The target is an ArsR/SmtB family transcription factor from Streptomyces, possibly just one domain of it.

Target sequence: MFKTLGDPVRLQLLMQLAERSGAEAAVHELADVGVSLATVSHHLKRLRCIGLIESRRDGRLIYYRLGVGVRAALMQILHQRSQVNVQ

Starting nanobody, numbered sequentially along the chain: QVQLQESGGGLVQAGGSLRLSCAASGSISSIYRSGWYRQAPGKLRELVAAINRNDRTRYADSVKGRFTISRDNAKNTVYLQMNSLKAEDTAVYYCNAFIRVGGRLSLYWGQGTQVTVSS

Every structure and every effect on binding described here is computed, not measured.

## Step 1: Y32K, R33N, L107M

What happens if the starting nanobody, our first parent, takes Y32K and R33N in CDR1 and L107M in CDR3?

Prediction: The variant scores far below the parent, with no reliable pose. In the parent, Y32 rests on target D32 and G34, R33 forms a salt bridge with target E19, and L107 lies against target L11 and M15. Asparagine cannot make that salt bridge, but any of the mutations could contribute.

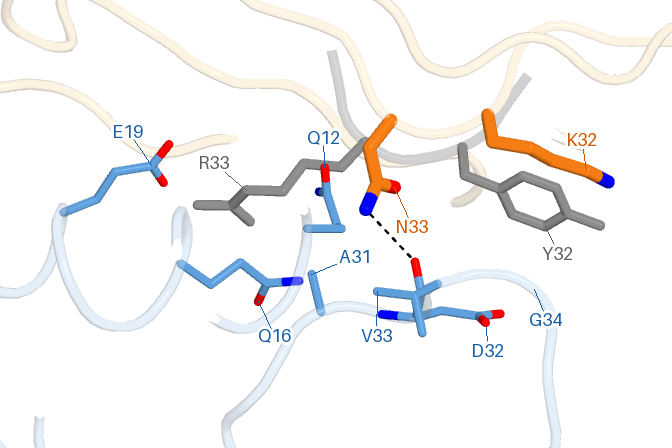
R33N and Y32K near target E19, D32 and G34, with old side chains gray, new ones orange and target residues blue. Throughout, dashed lines are the polar contacts of just the one model drawn; the text goes by what most predictions agree on, which may be fewer bonds.

## Step 2: R33Y, N52D, R53H

How does R33Y fare alongside N52D and R53H in CDR2?

Prediction: Binding is predicted to be much worse, and the model cannot place the nanobody with confidence. The parent's N52 and R53 both meet target D32, R53 through a salt bridge. Removing two arginines and adding an aspartate plausibly suits these acidic partners poorly.

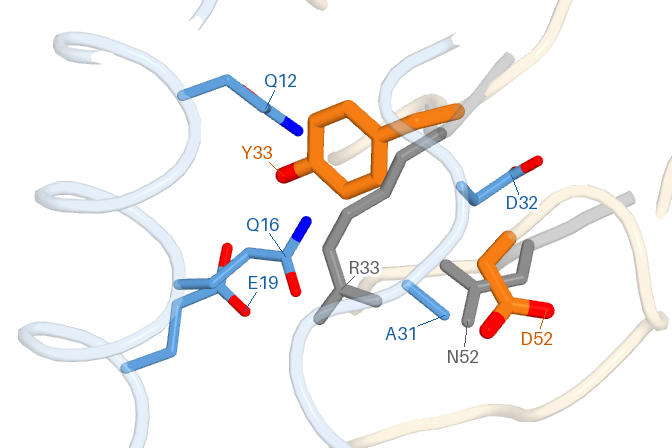
R33Y and N52D, overlaid on the parent's pose, near target Q16, E19 and D32.

## Step 3: Y32N, R33S, R100Y

Now take Y32N and R33S, with R100Y in CDR3. Where does the score go?

Prediction: It falls far below the parent's, and the pose is uncertain. Small polar side chains replace the Y32 ring and the R33 charge, while position 100 gives up an arginine that hydrogen-bonds to the backbone of target G34. These effects cannot be separated.

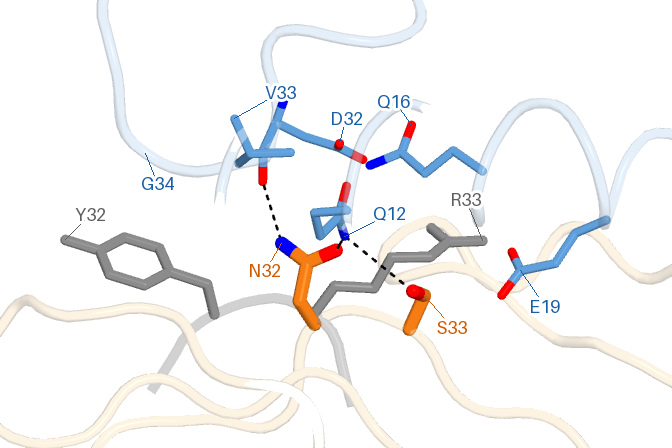
R33S and Y32N near target Q16, E19, D32 and G34.

## Step 4: F98R

What does F98R, in CDR3, do on its own?

Prediction: It is predicted to impair binding severely, leaving no dependable pose. F98 sits among target P8, V9, Q12 and V33, a largely nonpolar patch. A charge there would probably shed water without finding an acidic partner.

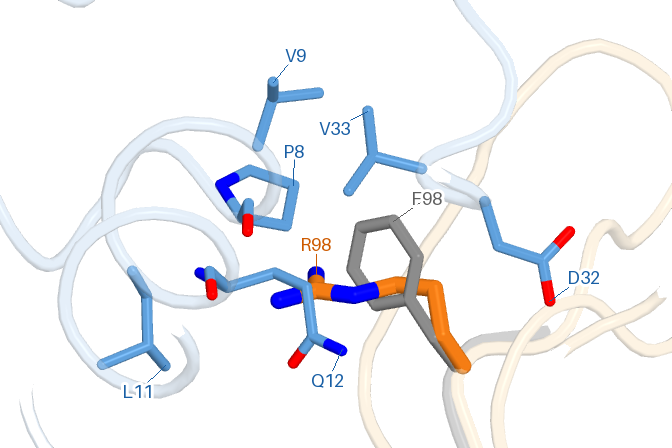
F98R, overlaid on the parent's pose, near target P8, V9, Q12 and V33.

## Step 5: R53S, F98R, S106G

And if F98R comes with R53S in CDR2 and S106G in CDR3?

Prediction: This variant is inferior to the parent by the score, though less so than F98R alone. It lacks both the F98 ring and the R53 charge that pairs with target D32; S106 only grazes target P8. With no trustworthy pose, the smaller drop goes unexplained.

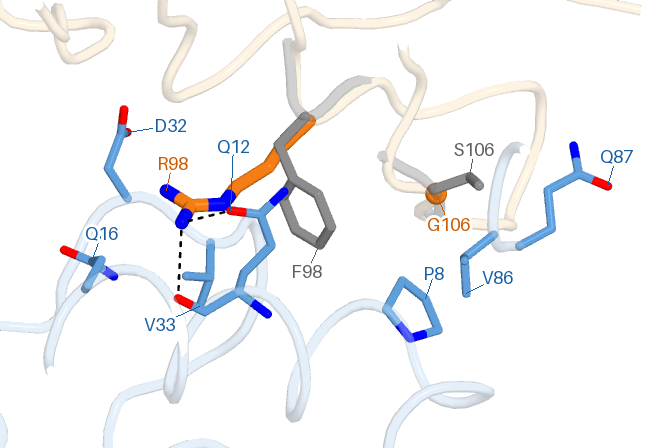
F98R and S106G near target P8, Q12, V33 and V86.

## Step 6: R33A

What follows from R33A alone?

Prediction: The nanobody is predicted to bind far worse and has no settled pose. Alanine can neither reach along target Q16 nor pair with target E19. It could still make R33's backbone hydrogen bond to target D32, so the side chain appears to be what matters. Losing it may also account for much of steps 1 to 3.

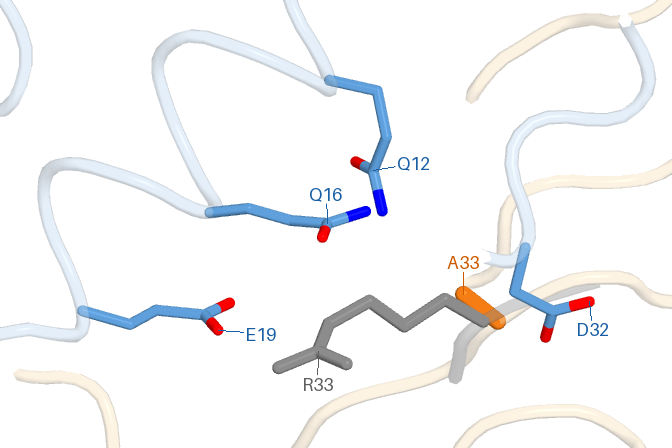
R33A, overlaid on the parent's pose, near target Q16, E19 and D32.

## Step 7: R53I, R58K, F98I

How do R53I and R58K in CDR2 work out together with F98I?

Prediction: They score well below the parent, again without a reliable placement. I53 cannot form a salt bridge with target D32, and K58 retains the positive charge that sits near target R20 in the parent. I98 is nonpolar but branched where phenylalanine is flat. No single cause stands out.

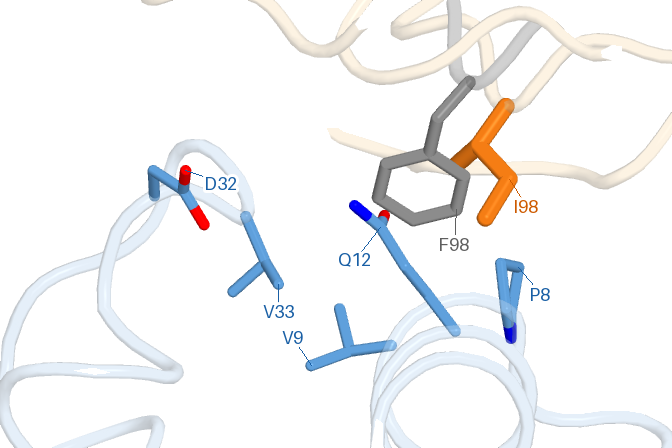
F98I near target P8, V9, Q12 and V33.

## Step 8: Y32R, L105A, S106A

What about Y32R with two CDR3 alanines, L105A and S106A?

Prediction: The combination is greatly inferior by the score, and its pose is unresolved. The parent's Y32 and L105 both lean on target G34. Glycine leaves its backbone exposed for bulky neighbors to cover, and these mutations may remove that cover.

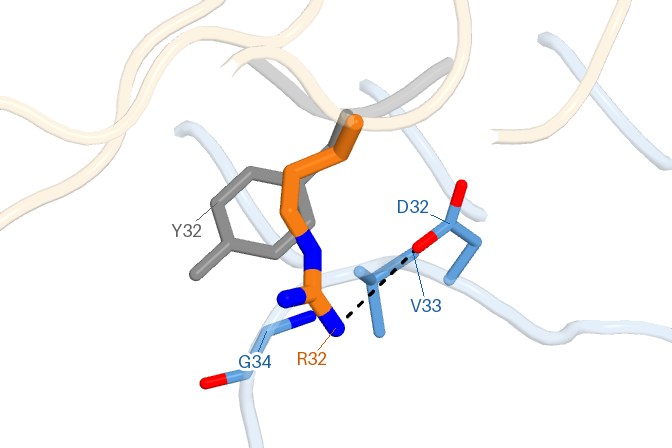
Y32R near target D32, V33 and G34.

## Step 9: N54R, N96Y, S106G

Suppose we make N54R in CDR2, with N96Y and S106G in CDR3. What then?

Prediction: The mutations are predicted to improve binding, and this variant becomes the parent. N96 only brushed target M15, whereas Y96 lies against it and hydrogen-bonds to target E19. Tyrosine suits such a spot, offering a ring to the methionine and a hydroxyl to the glutamate.

R54 and G106 make only glancing contacts. Nearby, F98 shifts from target V9 and V33 toward L11, and framework Y37 gains target M75. Y96 is the likeliest contributor, though it is not tested alone.

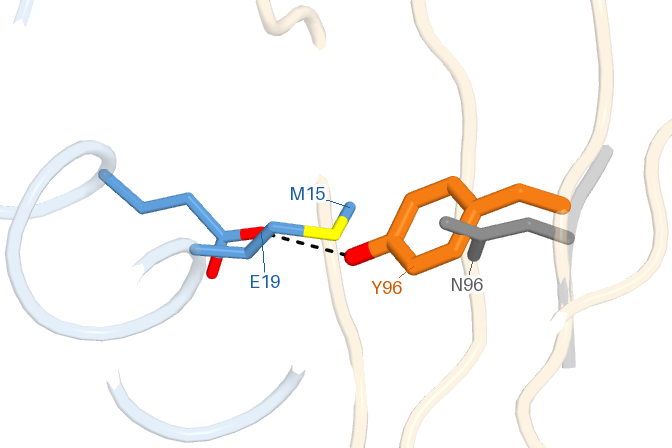
N96Y beside target M15 and E19.

## Step 10: L105W

What does the new parent make of L105W in CDR3?

Prediction: The variant scores far below it. L105 now touches target P8, and tryptophan extends that to V9, G34 and V35. But F98 leaves target L11 and M15, and R100 loses its hydrogen bond to the backbone of target G34. The large ring seems to gain its contacts by displacing its neighbors.

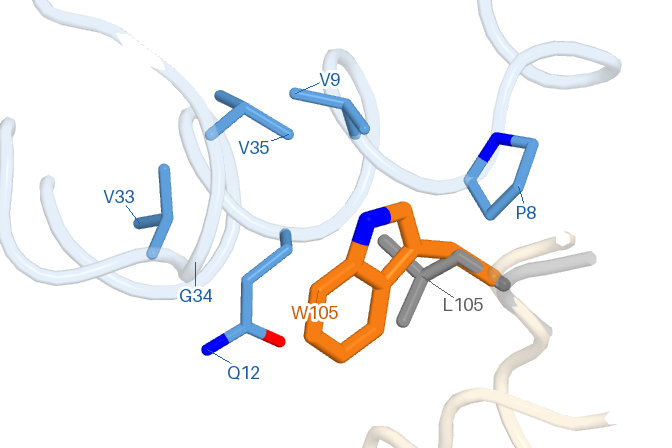
L105W near target P8, V9, G34 and V35.

## Step 11: R33K, R53P, F98W

How does the nanobody respond to R33K, R53P and F98W?

Prediction: Predicted binding is much worse. K33 keeps the salt bridge to target E19 but not the contact with Q16, and P53 loses the salt bridge to target D32. W98 adds target P8, yet L107 comes off target L11 and R100's bond to target G34 disappears. Crowding, as suspected in step 10, may compound the loss of the arginines.

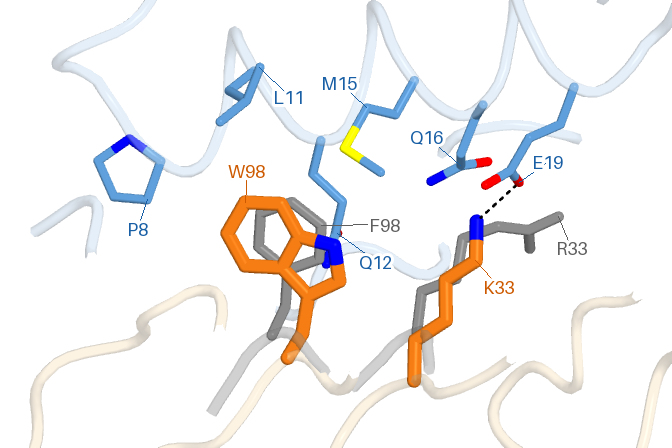
F98W and R33K near target P8, L11, Q12, M15, Q16 and E19.

## Step 12: F98P

What happens with proline at this CDR3 position, F98P?

Prediction: It is superior by the score and is carried forward. Of F98's partners, target L11, Q12 and M15, proline keeps only Q12, and Y96 loses its hydrogen bond to target E19. In exchange, Y32 settles against target D32, and R33 gains backbone hydrogen bonding to that residue. A compact, rigid residue may let CDR1 sit closer, though this is only an inference.

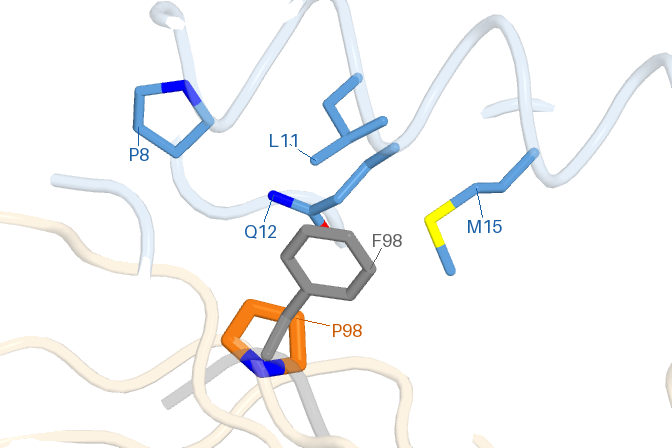
F98P near target P8, L11, Q12 and M15.

## Step 13: Y32F, N52R, L107F

What do Y32F, N52R and L107F do, one in each CDR?

Prediction: They are predicted to impair binding greatly, and no convincing pose emerges. The parent's Y32 spans target D32, V33 and G34, N52 touches target D32, and L107 fits against target L11, Q12 and M15. Extra bulk at 52 or 107 could disturb the fit, or the missing tyrosine hydroxyl could matter.

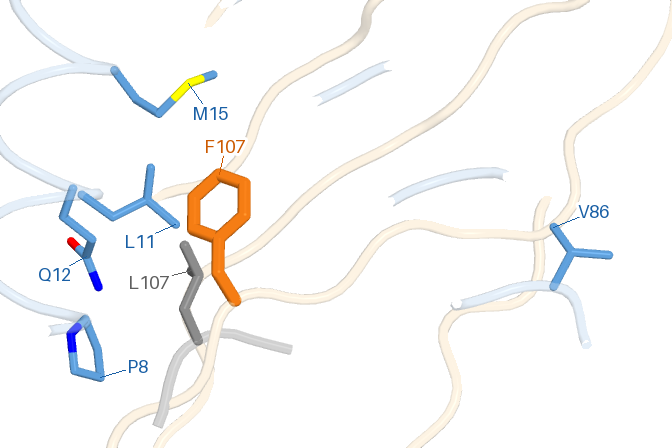
L107F near target L11, Q12, M15 and V86.

## Step 14: R53S, Y96N, P98F

What if R53S accompanies two reversions, Y96N and P98F?

Prediction: The result scores below the parent. S53 hydrogen-bonds to target D32 but offers no salt bridge, and N96 scarcely reaches target M15. F98 returns to target P8, V9, Q12 and V33, while R33 loses its hold on target D32. This fits a useful role for R53 and Y96 without isolating either.

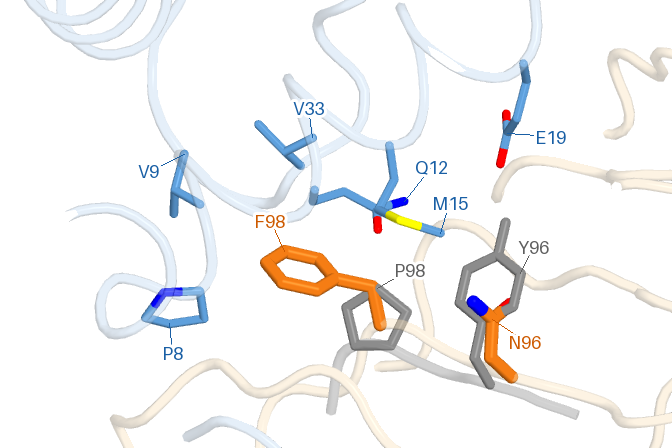
P98F and Y96N near target P8, V9, Q12, M15 and V33.

## Step 15: D55G

Where does D55G, in CDR2, leave the score?

Prediction: It is essentially unchanged, and the parent stays. Neither residue makes a lasting contact with the target, which probably explains the tolerance. Framework W109 loses contact with target L78 at no evident cost.

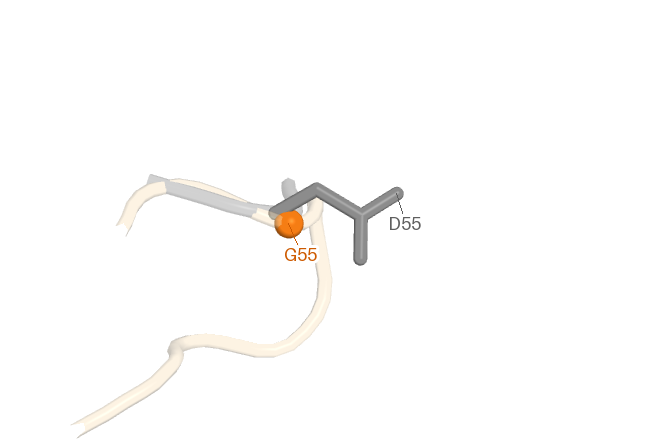
D55G, with no target residue close enough to be drawn.

## Step 16: S29D, R58D, P98F

Now combine S29D in CDR1, R58D in CDR2 and P98F. How do they compare?

Prediction: This variant is predicted to bind better and becomes the parent. R58 held a positive charge close to target R20; D58 removes that pairing and lies against target E19 and R20. D29 makes no stable target contact.

F98 covers target L11, Q12 and M15 again, while R33 trades target D32 for Q12. Since phenylalanine scored below proline in step 12, its return may be tolerated here without being helpful.

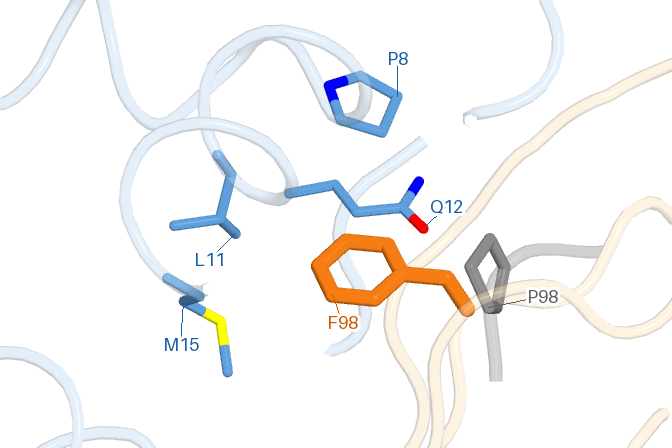
P98F near target P8, L11, Q12 and M15.

## Step 17: D58R

What does the single reversion D58R do?

Prediction: It is far inferior by the score, so D58 stays. Arginine still touches target E19 and R20, but brings positive charge back beside R20. Y32 also loses target D32, and L105 loses target V9. Charge repulsion is a reasonable explanation, and the result suggests that R58D contributes substantially to step 16.

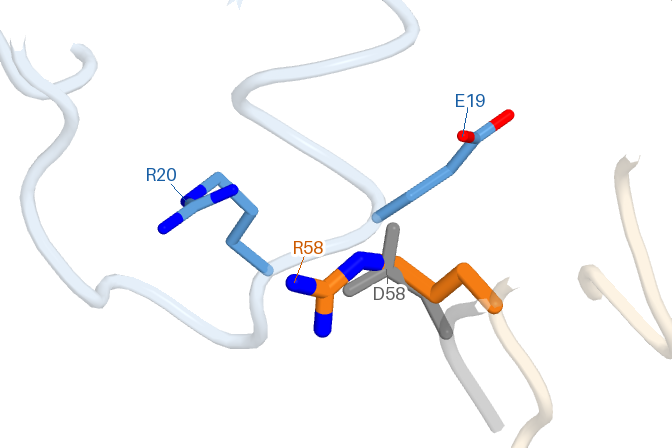
D58R beside target E19 and R20.

## What the predictions favor

The best design is the one from step 16. It carries S29D, N54R, R58D, N96Y and S106G, scores far above the start, and has a confidently modelled interface.

Final sequence: QVQLQESGGGLVQAGGSLRLSCAASGSIDSIYRSGWYRQAPGKLRELVAAINRRDRTDYADSVKGRFTISRDNAKNTVYLQMNSLKAEDTAVYYCYAFIRVGGRLGLYWGQGTQVTVSS

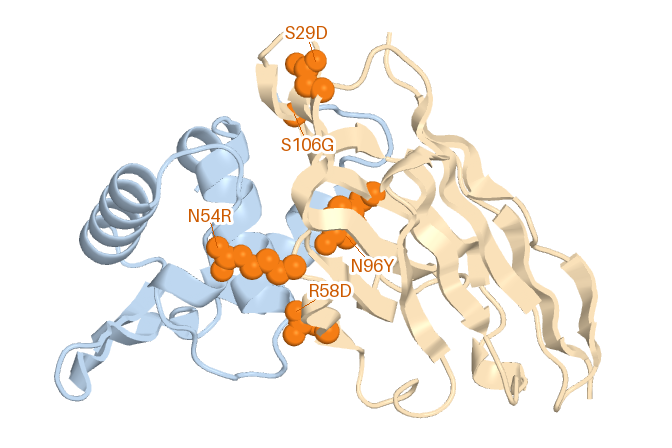
The final complex, with the target pale blue, the nanobody pale orange and side chains that differ from the start as orange spheres.

The predictions favor matching the target's charges locally. On the nanobody, that means R33 for target E19, R53 for target D32, and aspartate at 58 beside target R20. The support is firmest for 33 and 58, where single mutations test it.

Along the target's helical surface from P8 to M15, they favor uncharged side chains that fit together: tyrosine at 96, phenylalanine or proline at 98 depending on context, and leucines at 105 and 107. Y96 and framework Y37 each combine contact with target M15 and a hydrogen bond to target E19. Y32 and R100 hold the target loop around G34, though they are only ever mutated in combinations.

The changes to avoid are shortening R33, placing arginine at 58 or 98, and enlarging L105 to tryptophan, whose added contacts come with a much lower score.